Substitutions in a nanobody designed against peptide deformylase

The target was a bacterial peptide deformylase, or a portion of one, with this sequence: MYLIHRPSERYPQAPEMDPTLMINPSFEPLSETQEKDWEGCLSIPGIRAKVPRYTQIKVSYTDTLGKLVEQTLDGFVARVFQHEYDHLDGLVYLDRVENNRDIISEQEFAKE

The starting binder was a nanobody of 112 residues: EVQLVESGGGLVQAGGSLRLSCVASGITLRDQILAWYRQPPGNERDWVATIYREFPGYADSVKGRFTVSRDNAKNTLYLQMNSLEPEDTATYYCWDYQNDIWGQGTLVTVSS

Computed backbone of the complex, before any changes:
Amino acid sequence: MYLIHRPSERYPQAPEMDPTLMINPSFEPLSETQEKDWEGCLSIPGIRAKVPRYTQIKVSYTDTLGKLVEQTLDGFVARVFQHEYDHLDGLVYLDRVENNRDIISEQEFAKE
Amino acid sequence: EVQLVESGGGLVQAGGSLRLSCVASGITLRDQILAWYRQPPGNERDWVATIYREFPGYADSVKGRFTVSRDNAKNTLYLQMNSLEPEDTATYYCWDYQNDIWGQGTLVTVSS
Repeated sequence: MYLIHRPSERYPQAPEMDPTLMINPSFEPLSETQEKDWEGCLSIPGIRAKVPRYTQIKVSYTDTLGKLVEQTLDGFVARVFQHEYDHLDGLVYLDRVENNRDIISEQEFAKE
Repeated sequence: EVQLVESGGGLVQAGGSLRLSCVASGITLRDQILAWYRQPPGNERDWVATIYREFPGYADSVKGRFTVSRDNAKNTLYLQMNSLEPEDTATYYCWDYQNDIWGQGTLVTVSS
């Protein structure tokens, strides 16, 4: 069971997102296009990193009424889904960093 | 068995310095996300610093005064604390994010 919602503490300029409870979620990329953008995690304070994520994905899950739902996510919402989905596999965003120059302190992140 | 053992705490005058050590056994610290937390007497545990690889992050209250580092050859995490203030009085704990393991703590008392 998996809740996706707007991560406003880490991303104060994030677009609006409705909280969604997902049962047995999965996704597949709709293209090979990936973009790097800044991510952070509340359980890992003080560090941010640029992480490549697929820009457009198709998500499948069962809702709280037992219905199968399929939807396309893109942009920031797709990034949030992929970030949170990794937690189901015991991964964090730092596991996906491509090189060390993509990692900075929270203090440096706040200056940008 | 994975263990983290802190040492280096003690009584120090305001303006003084201490270096805390956290020695790991049962794991190699090299690729771990490591942090220092502190618990002032009668208060909640507060985040102090995080380090991943060579990238540190610091709480605002200690930035510029504390330095977190790691010696991979000694499998040891350090916290260098300079310009200590009475408000720094606390039990200091090291934490390994991936294993969710805490040390026993080491007491730092800063007298005015």

The site combined a target loop, S43 to G46, with hydrophobic side chains at I47, V92, L94 and I103 and polar ones at N100 and Q107. Binder I33, in CDR1, lay against target I44 and L94, while framework W47 covered target P45 and G46. CDR2 reached across target P45, I47, L94, N100, I103 and Q107, and binder Y97, in CDR3, met target S43, I44 and V92.

Residues are numbered sequentially along each chain, without an antibody numbering scheme. Every substitution was made in the binder, on the best design so far, here called the incumbent. All structures and outcomes were computed predictions of the interface, with no experiment behind them.

The variant I33D was predicted to underperform the starting design. The isoleucine had rested against target I44 and L94, and with aspartate in its place the binder could not be positioned reliably. A carboxylate probably gave up water there without finding a polar partner.

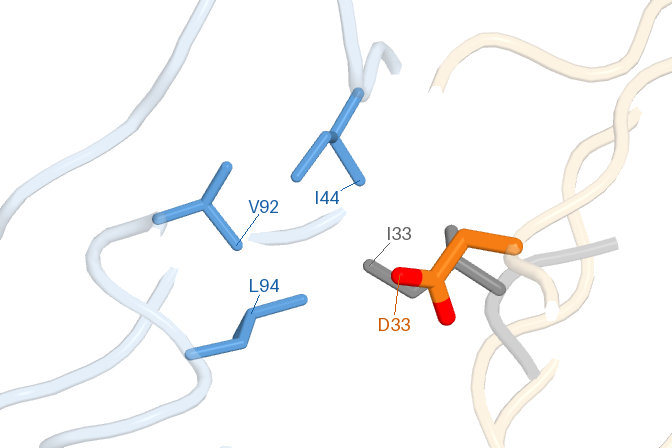
I33D is shown with the old side chain in gray, the new one in orange, and target I44, V92 and L94 in blue. Throughout, dashed lines are the polar contacts of just the one model drawn; some don't hold up in repeat predictions, and the text doesn't count them.

With I51T and Y97H together, binding was expected to be comparable to that of the starting design, which remained the incumbent. Either residue at binder position 51 only grazed target I47. Histidine kept the tyrosine's hydrogen bond to target S43 and its contacts with S43 and I44, but did not reach V92. The backbone hydrogen bond between binder Y58 and target Q107 was also lost. A smaller polar ring seemed able to do much of the tyrosine's work.

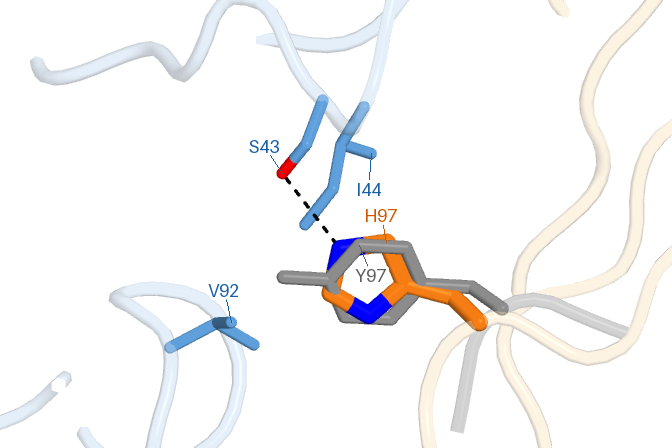
Y97H is shown beside target S43, I44 and V92.

Once W95Q and Q98R were made, the modelled interaction was strengthened, and this variant became the incumbent. Binder Q98 had made no lasting contact, whereas arginine formed a salt bridge with target D95 and a hydrogen bond to the backbone of target G90. Its long chain and charged tip suited it to serving both partners. Binder position 95 gave up a faint contact with target S43, and the bond from binder Y58 again disappeared. The new polar contacts offered a likely explanation, although this variant alone could not separate the substitutions.

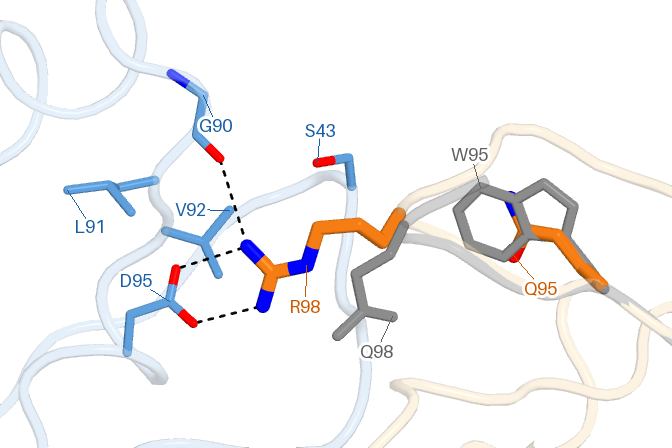
Q98R and W95Q are shown with target S43, G90, L91, V92 and D95.

With P56A, the binder was predicted to bind better, and the substitution was carried forward. Proline had just brushed target S105, and alanine lay in equally light contact with target I47, S105 and Q107. These contacts did not explain the gain; removing the proline ring may have let CDR2 settle more comfortably.

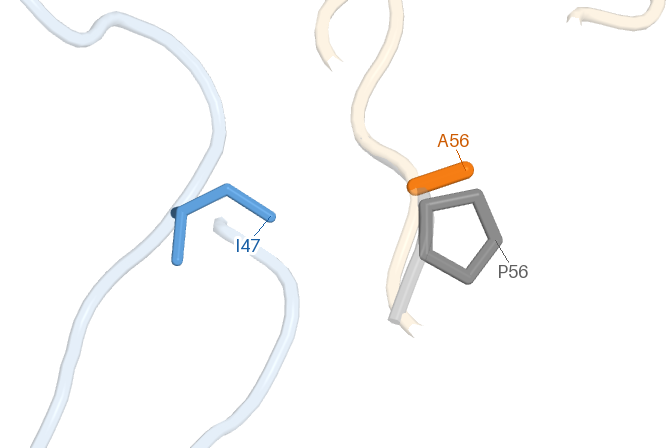
P56A is shown near target I47.

The variant Y97G fell short of the incumbent in the prediction. In that incumbent the tyrosine lacked its earlier hydrogen bond but still leaned on target S43, I44 and V92. Glycine kept none of these contacts, and the neighbouring binder R98 lost its bond to target G90. The ring apparently covered useful surface and may also have steadied CDR3.

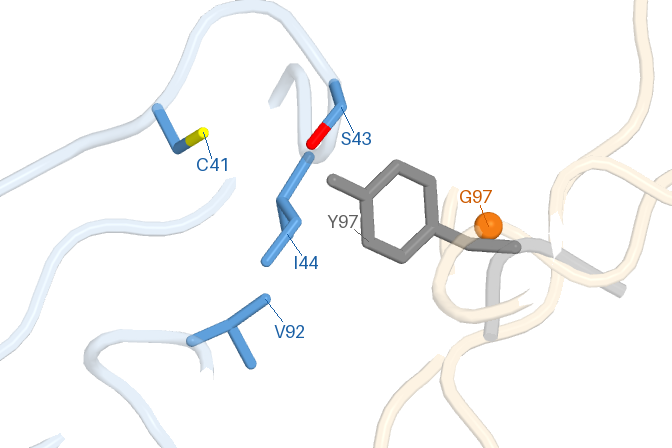
Y97G is shown with target C41, S43, I44 and V92.

With I33R, binding was expected to be far poorer. The isoleucine's contacts with target I44 and L94 gave way to a complex with no dependable arrangement. Both charges had now fared badly here, suggesting that this patch called for a compact, nonpolar partner.

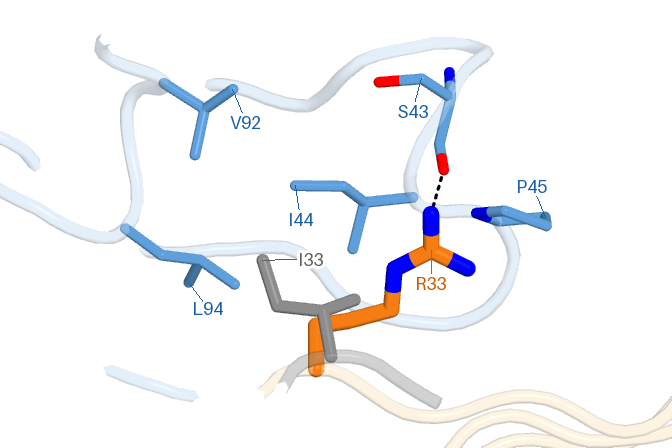
I33R is shown among target S43, I44, P45, V92 and L94.

Once R98Q restored the original glutamine, the computed interaction was undermined. The salt bridge to target D95 and the hydrogen bond to target G90 both vanished, and nothing replaced them. This reversal isolated the arginine as a contributor, while leaving the separate effect of W95Q unknown.

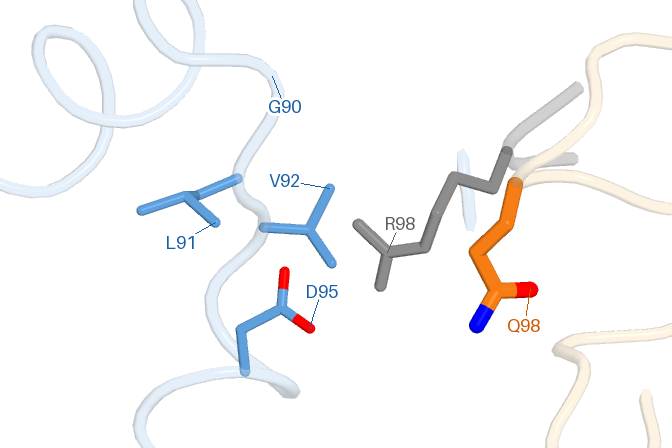
R98Q is shown beside target G90, L91, V92 and D95.

With G57N, the binder was predicted to bind far worse. Glycine had only skimmed target G46, I47 and Q107, yet the variant had no trustworthy placement. Glycine allows close approach and backbone angles that other residues adopt less readily, and either property might have mattered.

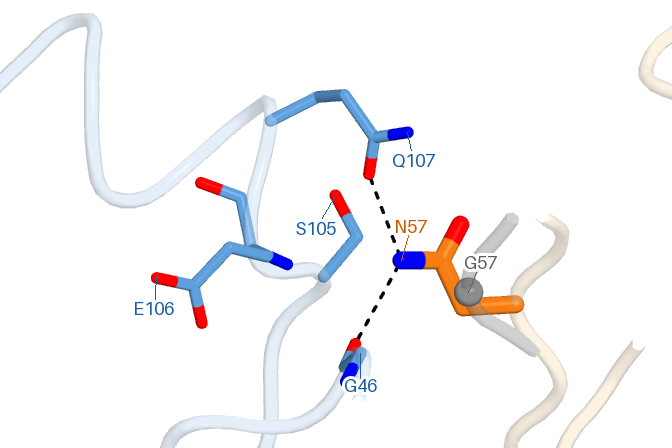
G57N is shown with target G46, S105, E106 and Q107.

The variant carrying R53T and Y97F was predicted to underperform the incumbent. Threonine lost the arginine's hydrogen bond to target N100, and binder E54 lost its own bond to that residue. Phenylalanine preserved the ring contacts with target S43, I44 and V92. The losses pointed toward R53T, whose short side chain probably could not span the gap, but neither substitution was tested alone.

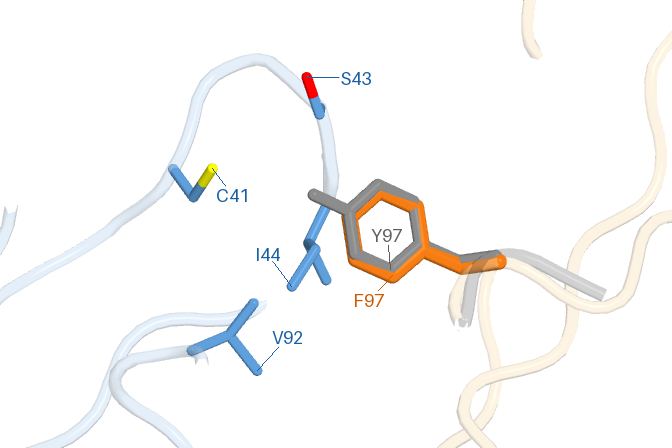
Y97F is shown against target C41, S43, I44 and V92.

With F55Y and Y97K, binding was expected to be much poorer. Tyrosine at binder position 55 retained the contacts with target N100 and I103 and added a hydrogen bond to the N100 backbone. Lysine bonded to the backbone of target S43 but gave up the ring's packing against S43, I44 and V92, and binder R98 lost its bond to target G90. The new hydrogen bonds apparently could not repay the losses in CDR3, though F55Y may have carried a cost of its own.

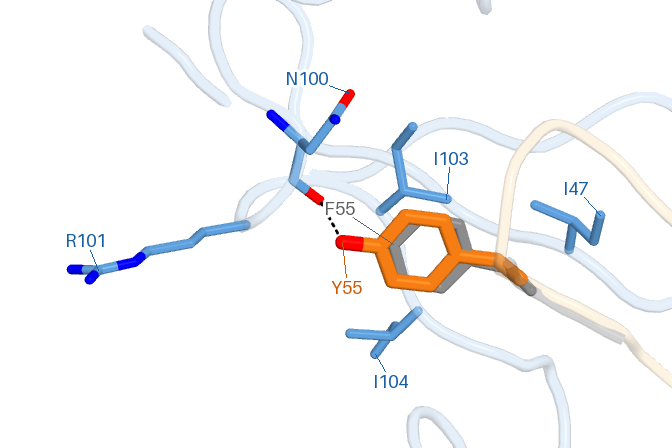
F55Y is shown with target I47, N100, R101, I103 and I104.

Once T50F was made, the modelled interaction was severely undermined. Threonine had formed a hydrogen bond to the backbone of target P45 while nestling against target I47; with phenylalanine, no convincing complex emerged. The ring lacked a hydroxyl and was probably too large for the space.

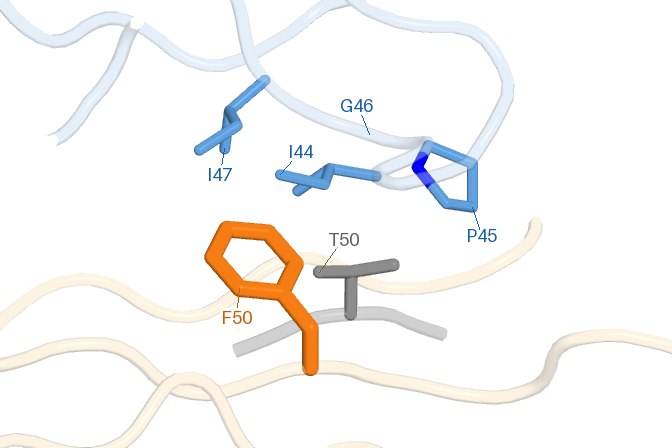
T50F is shown beside target I44, P45, G46 and I47.

With Y52K, the binder was predicted to bind much worse. The tyrosine had lain across target L94 and I103, and the lysine variant could not be placed with any assurance. A flexible, charged chain was presumably a poor replacement for a broad ring on that hydrophobic surface.

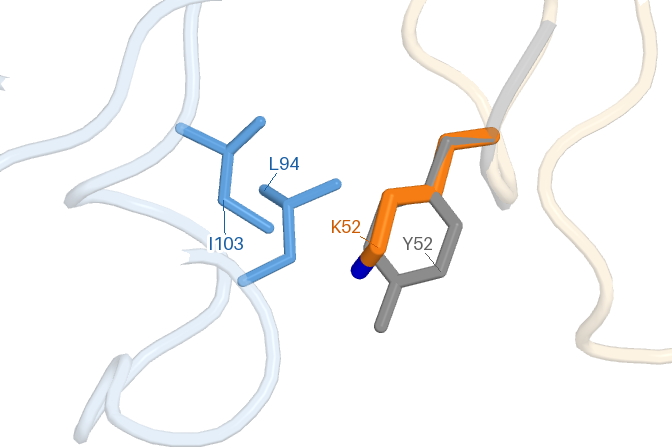
Y52K is shown laid onto the earlier design's pose, with target L94 and I103.

The variant G57R trailed the incumbent by a wide margin in the prediction. In place of glycine's light contacts with target G46, I47 and Q107, there was again no reliable binding geometry. Two quite different side chains had proved costly, which suggested a need for glycine itself.

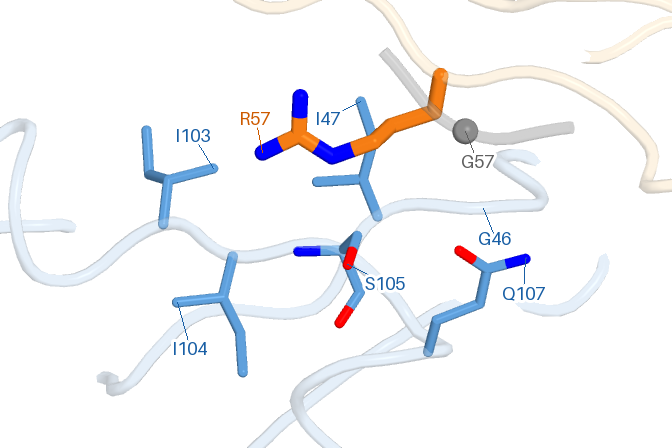
G57R is shown among target G46, I47, I103, I104, S105 and Q107.

With T50E and F55L, binding was expected to be far weaker. Threonine had engaged target P45 and I47, and phenylalanine target N100 and I103, but the variant's position was too uncertain for new contacts to be read. Glutamate could not ordinarily donate a hydrogen bond as threonine could, and may have been partly buried. The penalty could not, however, be assigned to either substitution.

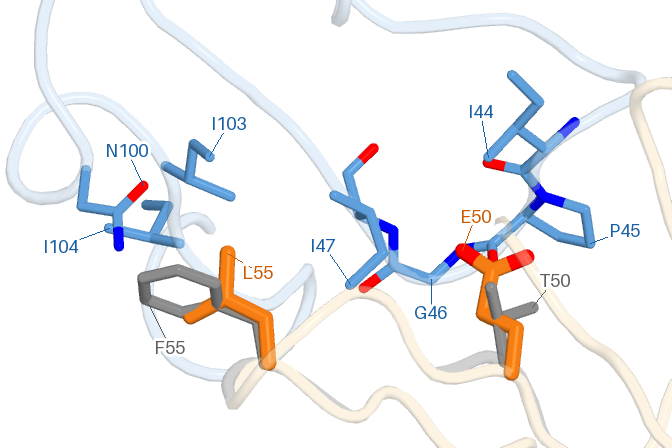
F55L and T50E are shown laid onto the earlier design's pose, near target residues including P45, I47, N100 and I103.

Once Y97L was made, the computed interaction was weakened. Leucine kept contact with target I44 but lost target S43 and V92. Hydrophobic character alone seemed insufficient, and a flat ring probably matched this surface better than a branched chain.

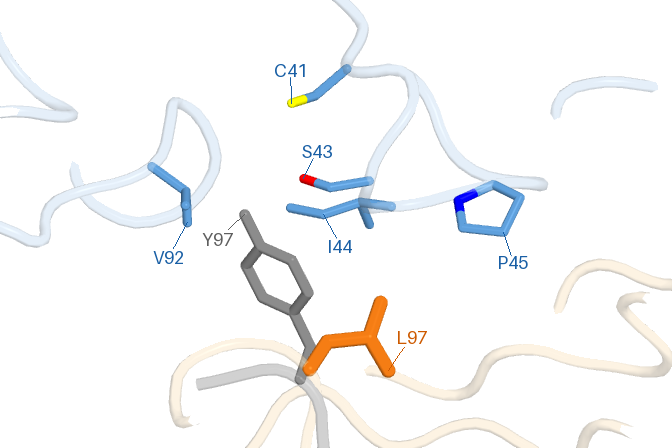
Y97L is shown with target C41, S43, I44, P45 and V92.

With F55V, the binder was predicted to bind better, and this variant became the incumbent. Phenylalanine had met target N100 and I103, whereas valine sat against the target's strand residues I47, I103, I104 and S105. Binder Y97 regained its hydrogen bond to target S43, while binder E54 lost its bond to target N100. The smaller, branched side chain appeared to fit the strands more closely, enough to outweigh what was lost.

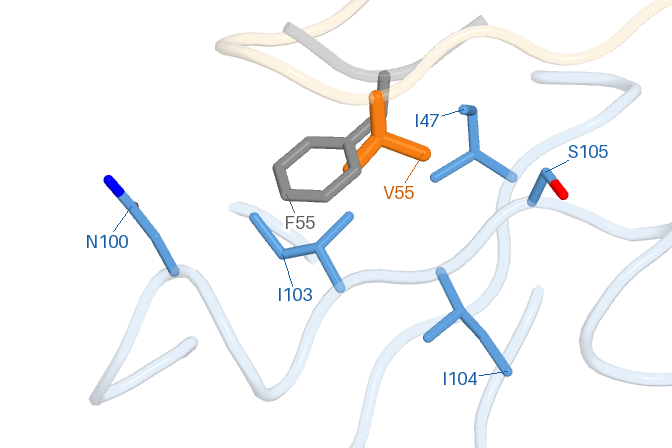
F55V is shown with target I47, N100, I103, I104 and S105.

The variant Y52G was predicted to underperform the new incumbent greatly. The ring's contacts with target L94 and I103 were reduced to a glancing approach to target I47, and binder V55 lost its own packing against I47. Binder R53 gained a hydrogen bond to the backbone of target L94 and contact with target I103, evidently too little to compensate. As with lysine, the likeliest cause was the missing aromatic surface.

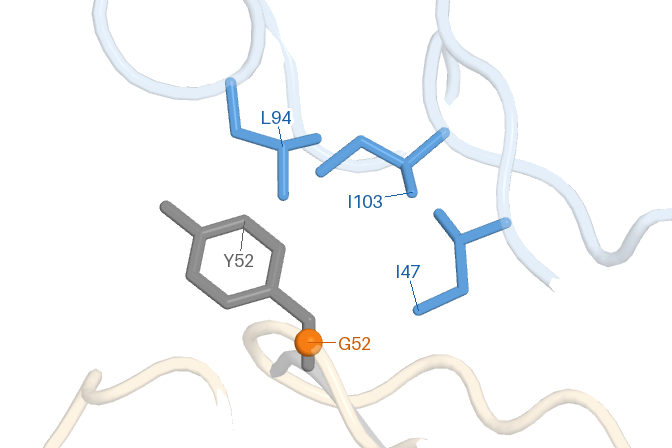
Y52G is shown beside target I47, L94 and I103.

The best design carried F55V, P56A, W95Q and Q98R. It was predicted to bind far better than the starting design, and its confidently modelled interface again included the backbone hydrogen bond between binder Y58 and target Q107. Its sequence was: EVQLVESGGGLVQAGGSLRLSCVASGITLRDQILAWYRQPPGNERDWVATIYREVAGYADSVKGRFTVSRDNAKNTLYLQMNSLEPEDTATYYCQDYRNDIWGQGTLVTVSS

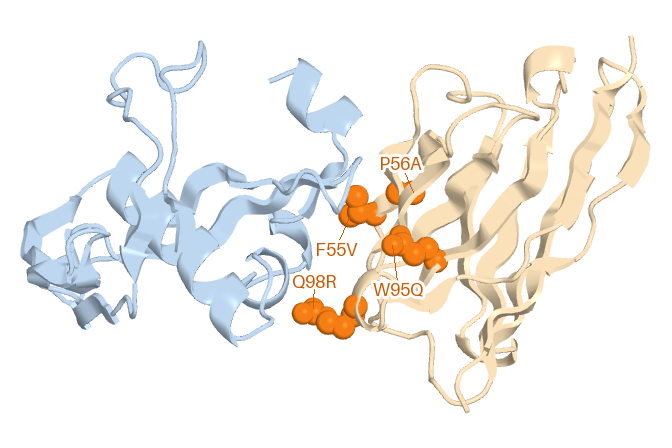
The whole final complex is shown with the target in pale blue, the binder in pale orange, and the side chains that differ from the start as orange spheres.

The predictions favored a binder that covered the target's hydrophobic residues with well-fitted side chains. That meant isoleucine at binder position 33 against target I44 and L94, tyrosine at 52 across target L94 and I103, and a compact valine at 55 on the target's strands. Binder position 97 did best with a ring beside target S43 and I44. Within CDR2, alanine was preferred to proline at 56, and glycine to either replacement at 57.

Around this core, the predictions favored a small hydrogen-bonding residue at binder position 50 for the backbone of target P45, arginine at 98 for target D95 and G90, and probably arginine at 53 for target N100. Binder W47, Y58 and K63 also made contacts but were never varied. The changes to avoid were charge at binder position 33, loss of the ring at 52 or 97, an added side chain at 57, and bulk or possibly charge at 50.